Designing a minibinder against a winged helix-turn-helix regulator

The target is a winged helix-turn-helix transcriptional regulator from Pseudoclavibacter, possibly one domain of the full protein.

Target sequence: MVVTPTPDFAWPGAASAAPLDAASANALAHGLQVLADPTRLRILSLVAANPDRPTTVTELVAALGCAQSTASHHLRVLVDGGYLSYERSGTWGLYRLEAPRLLETSASIRPR

The starting binder has 81 residues: SREDDIAEFKEMLRKFFKPVLENDDTNAKQMQGIKKFQKKHGLSEEEVRKYVSEVIQEFKDKGYEVPEGVEEAVVRNILSN

Backbone model:
Amino acid sequence: MVVTPTPDFAWPGAASAAPLDAASANALAHGLQVLADPTRLRILSLVAANPDRPTTVTELVAALGCAQSTASHHLRVLVDGGYLSYERSGTWGLYRLEAPRLLETSASIRPR
Amino acid sequence: SREDDIAEFKEMLRKFFKPVLENDDTNAKQMQGIKKFQKKHGLSEEEVRKYVSEVIQEFKDKGYEVPEGVEEAVVRNILSN
């Protein structure tokens, strides 16, 4: 299943949304699990701070004070979860925020 | 001398930047050495920015691409505790 919560999903308090089916619940849980890490949240906030340009591993390592292999691991998880895009330019891995994916996840759990 | 300190600082920067600019590969031990040198010799923020910029320009003159944000991130790291 592609990770895409349905627009009909709503939490308790919603007037008209259908309950989640199993596939939608699994997809939402996976999308939330990707975000459930303090380092990955910090990476997202750092990438989001400069929305007009991509971010490199070098920049993130400097800001986080972590090993490059640690930053690269978290970046892979975020890319696989759809929250970042990855592009190679020469020797550089360039990361950009996929804001629509993050908005989609937040909307899925926002009470109405 | 101050000139000798500057030359050593810039050589440490060249060793650090070569794998960064060739392979996007940051060496934490080299950065730790640069930070200790900066504090020991009292290099100001202005001096750090100047010499990082000069070393980066040396690599740019050789044809290396340097993405926006890399220079500032390295300067900030050197100056952090």

The site spans the target's R53 to Q68, a stretch of helices and loops, plus T91, W92 and G93, where a loop enters a strand. All structures and outcomes here are computed, and none has been checked by experiment.

Each variant is compared with the baseline, the best design so far. Replacements are always in the binder, and the residues they touch belong to the target.

Variant 1. N77, in binder helix 4, rests against the target's A62. What does N77R do? Prediction: binding is essentially unchanged. Arginine still rests on A62, while binder T26 trades V61 for contact with T58 and a hydrogen bond to Q68. The added length and charge apparently offer little, so the baseline stays.

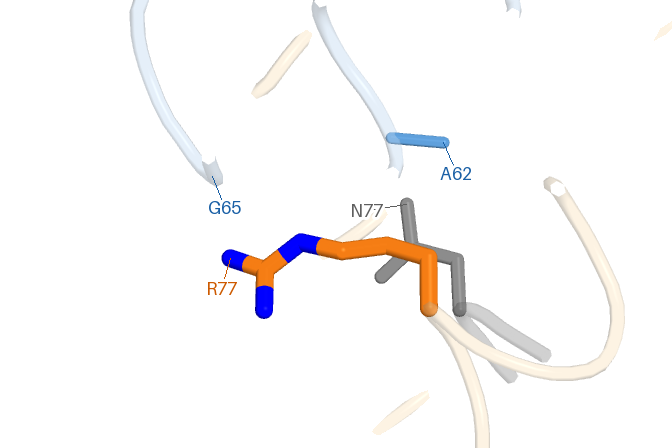
N77R beside target A62 and G65, with the old side chain gray, the new one orange and target residues blue. Here and below, any dashes link polar atoms that lie close in one sampled model; the text follows the consensus of the predictions, so the two can differ.

Variant 2. How does N77H fare at that same contact with A62? Prediction: it boosts binding. Histidine keeps the contact, and binder D24 gains a hydrogen bond to the G93 backbone. A compact ring may fit against the small alanine better than asparagine or arginine does. N77H enters the baseline.

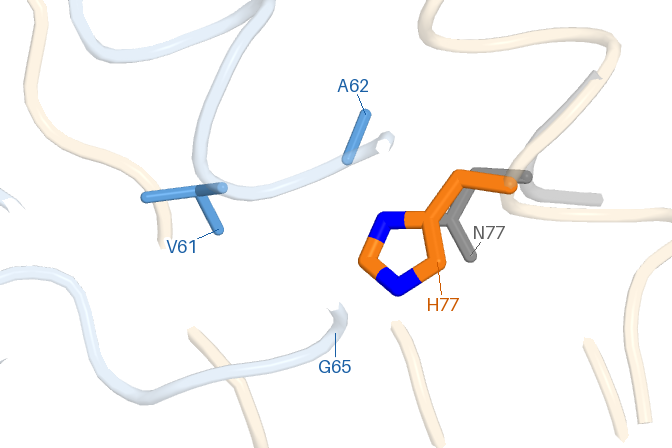
N77H with target V61, A62 and G65.

Variant 3. D24, in a binder loop, hydrogen-bonds to T58 and the G93 backbone, lies against W92, and bonds to Q68 through its own backbone. What follows from D24L? Prediction: binding is greatly diminished, and no reliable bound arrangement emerges. Leucine is similar in size but cannot make side-chain hydrogen bonds, which probably explains the loss. D24 stays.

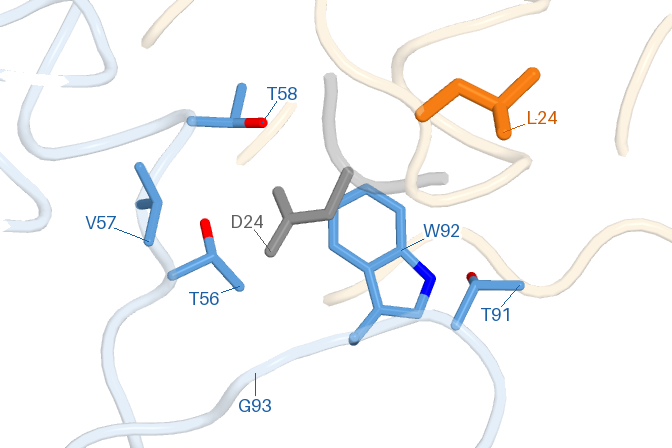
D24L laid onto the earlier design's pose, near target T58, W92 and G93.

Variant 4. E3, in binder helix 1, has no lasting contact with the target. Does E3Q matter? Prediction: binding holds level. Glutamine also stays clear of the target, so this charge seems unimportant to the interface. The baseline is kept.

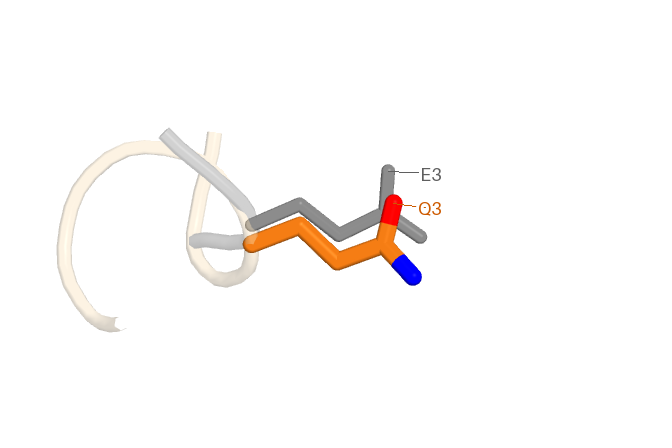
E3Q, with no target residue close enough to draw.

Variant 5. V20, in helix 1, sits against T58 and W92, both also touched by D24. What comes of V20A+D24S? Prediction: the pair sharply diminishes binding, leaving the binder's placement uncertain. Alanine offers less nonpolar surface, and serine lacks aspartate's reach and charge. Either could be responsible, and neither is kept.

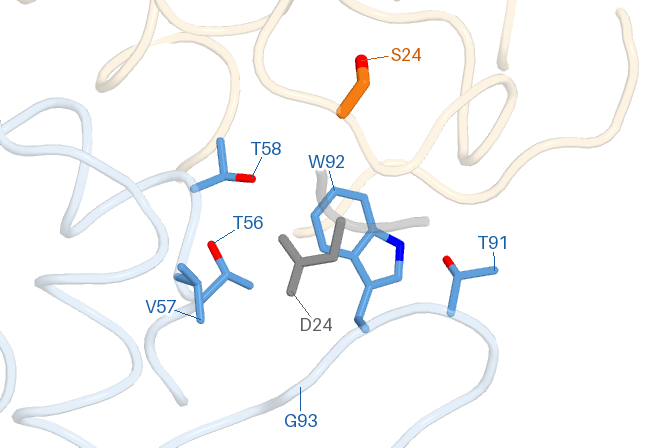
D24S, from V20A+D24S, laid onto the earlier design's pose near target T58, W92 and G93.

Variant 6. E22, in helix 1, only grazes T91. What happens when E22R reverses its charge? Prediction: binding is greatly diminished, with no dependable docking. So faint a contact does not explain this result. E22 stays.

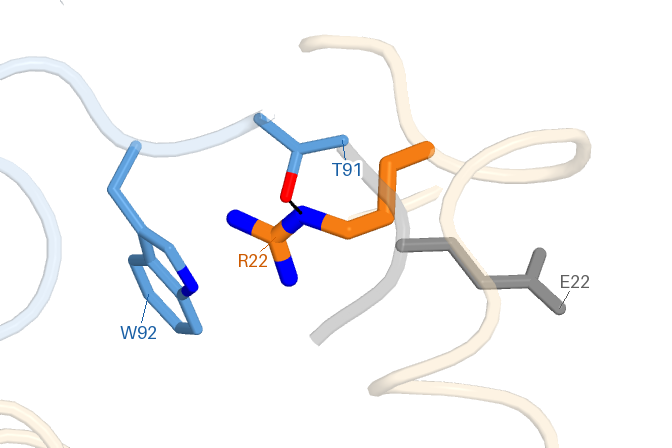
E22R with target T91 and W92.

Variant 7. V74, in helix 4, just brushes T58. What is the effect of V74K? Prediction: it strongly diminishes binding, and the binder finds no clear position. Valine may support the binder's own packing, which a long, charged lysine could disturb. The variant is dropped.

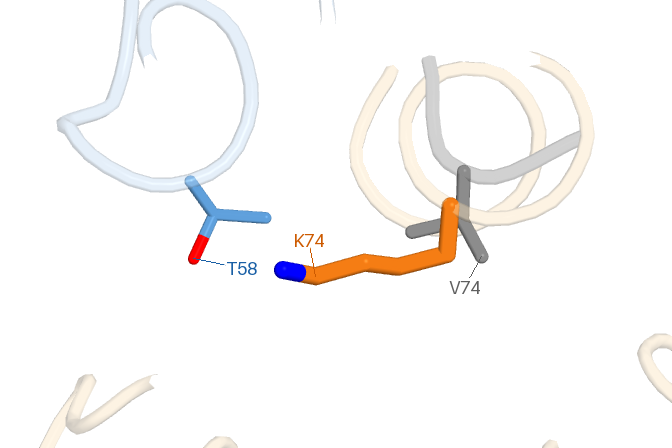
V74K with target T58.

Variant 8. E22 lies at the edge of T91, and the backbone of loop residue E65 hydrogen-bonds to W92. How does E22D+E65Q turn out? Prediction: binding is heavily diminished, and the complex cannot be modelled with confidence. Both replacements are chemically mild, and the contacts reveal neither a cause nor which one matters. Both glutamates remain.

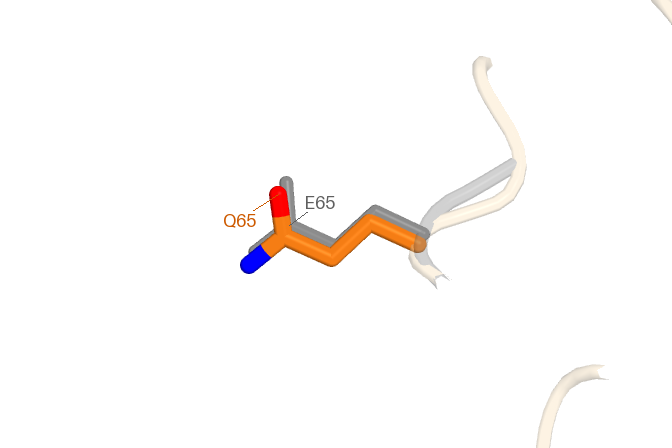
E65Q, from E22D+E65Q, laid onto the earlier design's pose, with no target residue close enough to draw.

Variant 9. D25, in the loop with D24, makes only glancing contact with Q68. What does D25Y bring? Prediction: a boost to binding. Tyrosine settles against Q68, plausibly because its broad ring offers more surface than aspartate. D25Y joins N77H in the baseline.

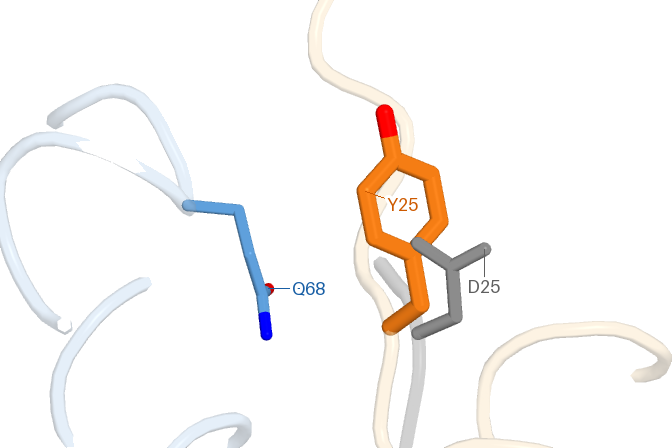
D25Y with target Q68.

Variant 10. Binder loop residue E68 leans on the target's R53 and hydrogen-bonds to it through its backbone. What results from E68R? Prediction: binding is about the same. Both contacts survive, although two positive charges now sit close together. A backbone bond needs no particular side chain, which may explain the tolerance. E68 stays.

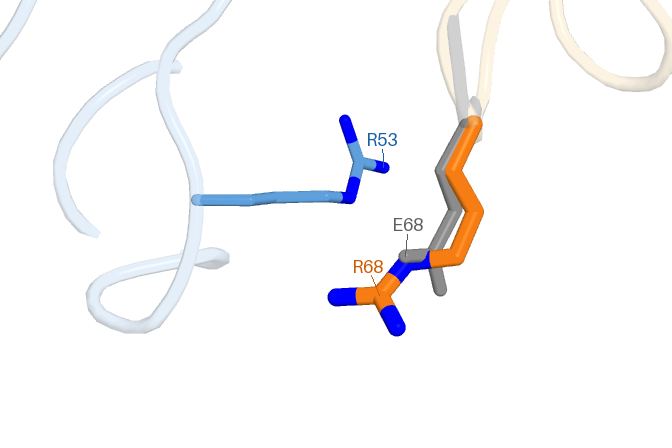
E68R with target R53.

Variant 11. V20 nestles against T58 and W92. What does the longer side chain of V20M do? Prediction: it diminishes binding. Methionine touches both residues, but D24 loses its hydrogen bonds to T58, and Y25 loses its packing against Q68. The extra length probably nudges the neighboring loop out of place. V20 is retained.

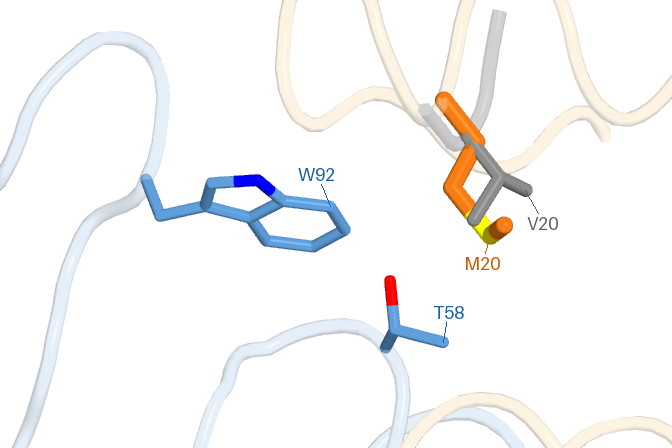
V20M with target T58 and W92.

Variant 12. M31 and Q38, both in helix 2, lack steady target contacts. How does M31L+Q38R compare? Prediction: together they boost binding. L31 reaches A62, while R38 makes no lasting contact. T26 now touches and hydrogen-bonds to T58, and H77 bonds to the A62 backbone. Meanwhile, D24 gives up its bonds to T58, and L21 its backbone bond to T91. Leucine's nonpolar contact is a plausible contributor, but neither replacement is tried alone. Both enter the baseline.

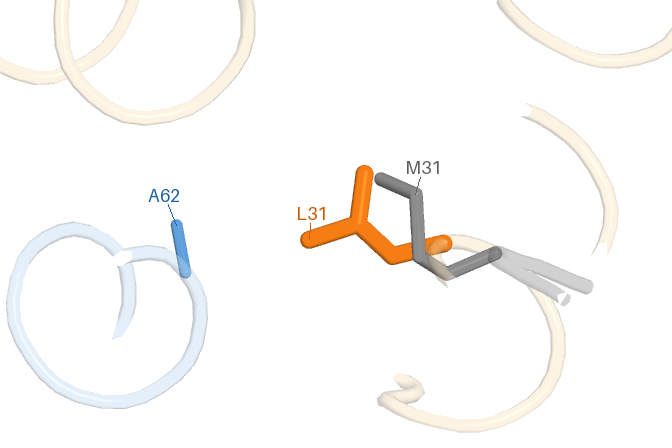
M31L, from M31L+Q38R, with target A62.

Variant 13. D24 now bonds to the G93 backbone, lies against W92 and keeps its backbone bond to Q68. What does D24L do in this setting? Prediction: binding is greatly diminished. Leucine keeps the Q68 bond and touches T91 and W92, and E65 regains a backbone bond to W92, but the G93 bond disappears. Nonpolar contact seems a poor substitute for that link. D24 stays.

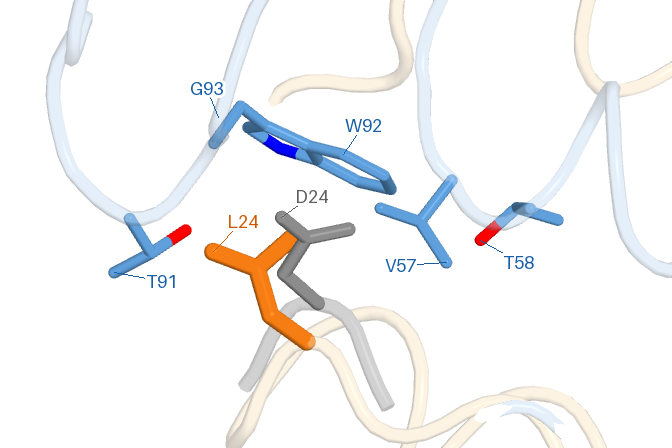
D24L near target T58, T91, W92 and G93.

Variant 14. Q32, in helix 2, has no persistent target partner. What comes of Q32L? Prediction: it steeply diminishes binding, and no trustworthy complex emerges. The contacts offer no explanation. Q32 is kept.

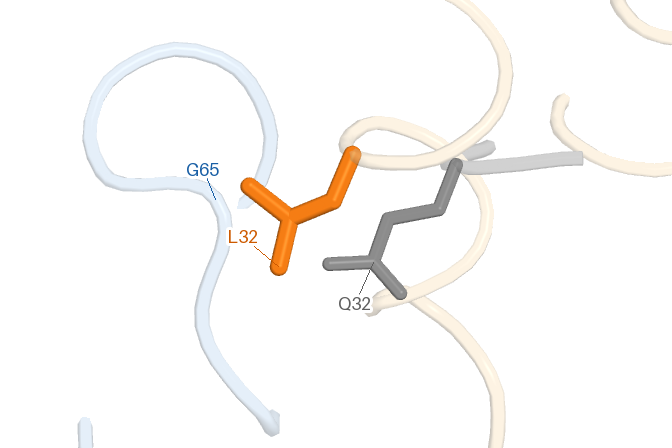
Q32L with target G65.

Variant 15. In the current baseline, Y25 only skims Q68. What happens when Y25D restores aspartate? Prediction: binding hardly changes. Aspartate also skims Q68, suggesting that tyrosine's earlier advantage depended on a contact that has since loosened. Y25 remains.

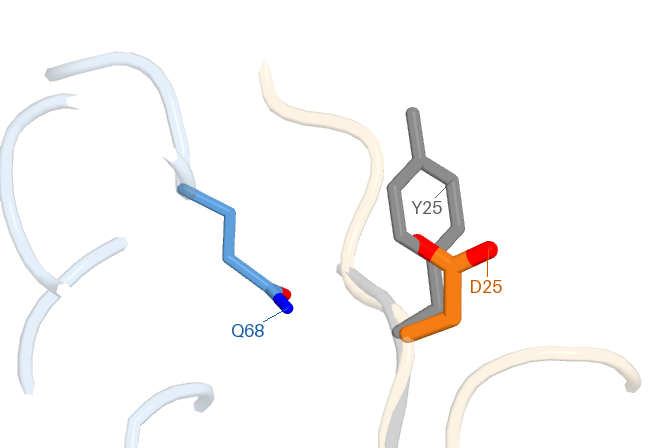
Y25D with target Q68.

Variant 16. E68 still rests against R53 and bonds to it through its backbone. Does the shorter side chain of E68D make a difference? Prediction: binding stays much as it was. The packing goes but the hydrogen bond persists, again pointing to the backbone as the useful part. The baseline stands.

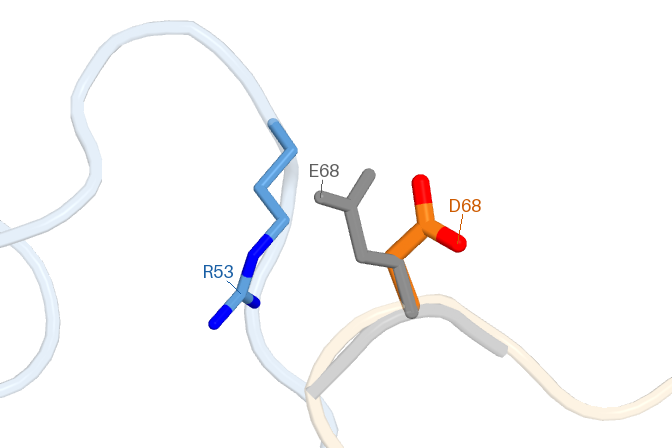
E68D with target R53.

Variant 17. D24 contacts Q68, W92 and G93. How does the aromatic ring of D24F fare? Prediction: binding is severely diminished. Phenylalanine keeps the backbone bond to Q68 and touches T91, but loses W92 and G93. Hydrogen bonds gained from T26 to Q68 and from E65 to W92 do not compensate. Like leucine, it probably suffers from lacking a side-chain hydrogen-bond acceptor. D24 is retained.

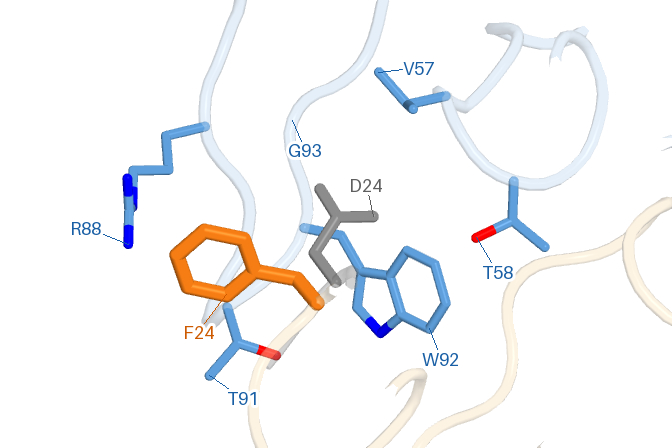
D24F near target T58, T91, W92 and G93.

The best design is variant 12, which carries D25Y+M31L+Q38R+N77H. It is predicted to bind far better than the starting design, and its interface is modelled with confidence.

Final sequence: SREDDIAEFKEMLRKFFKPVLENDYTNAKQLQGIKKFRKKHGLSEEEVRKYVSEVIQEFKDKGYEVPEGVEEAVVRHILSN

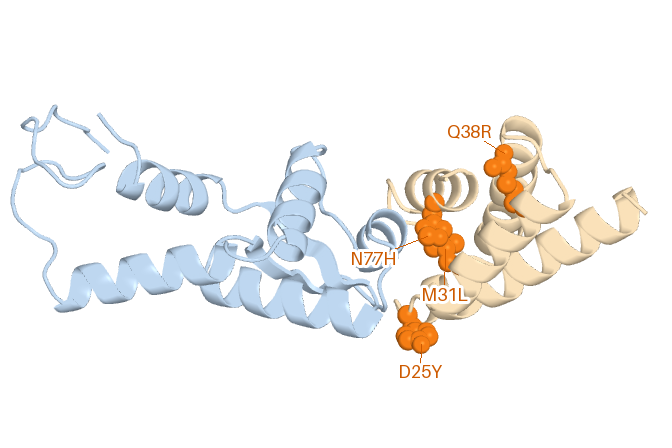
The final complex, with the target pale blue, the binder pale orange and side chains that differ from the start as orange spheres.

The predictions favor a binder that surrounds the target's W92 with nonpolar side chains, here V20, L21 and P67, with compact valine preferred over methionine at 20. They favor aspartate at binder position 24, reaching the G93 backbone, and a small polar T26 that bonds to T58 and touches V61. The backbones of both residues hold the target's Q68.

Against the target's A62, the favored arrangement is histidine at 77 alongside leucine at 31, though leucine is only seen together with R38. Nearby, the small A73 rests on the target's E59. Binder position 68 bonds to R53 through its backbone and tolerates either charge, while tyrosine at 25 seems useful only when it lies against Q68.

Above all, the predictions argue against hydrophobic replacements for D24. They also disfavor lysine at 74, arginine at 22, leucine at 32, and the pairs V20A+D24S and E22D+E65Q. A residue that hardly touches the target is not necessarily free to change.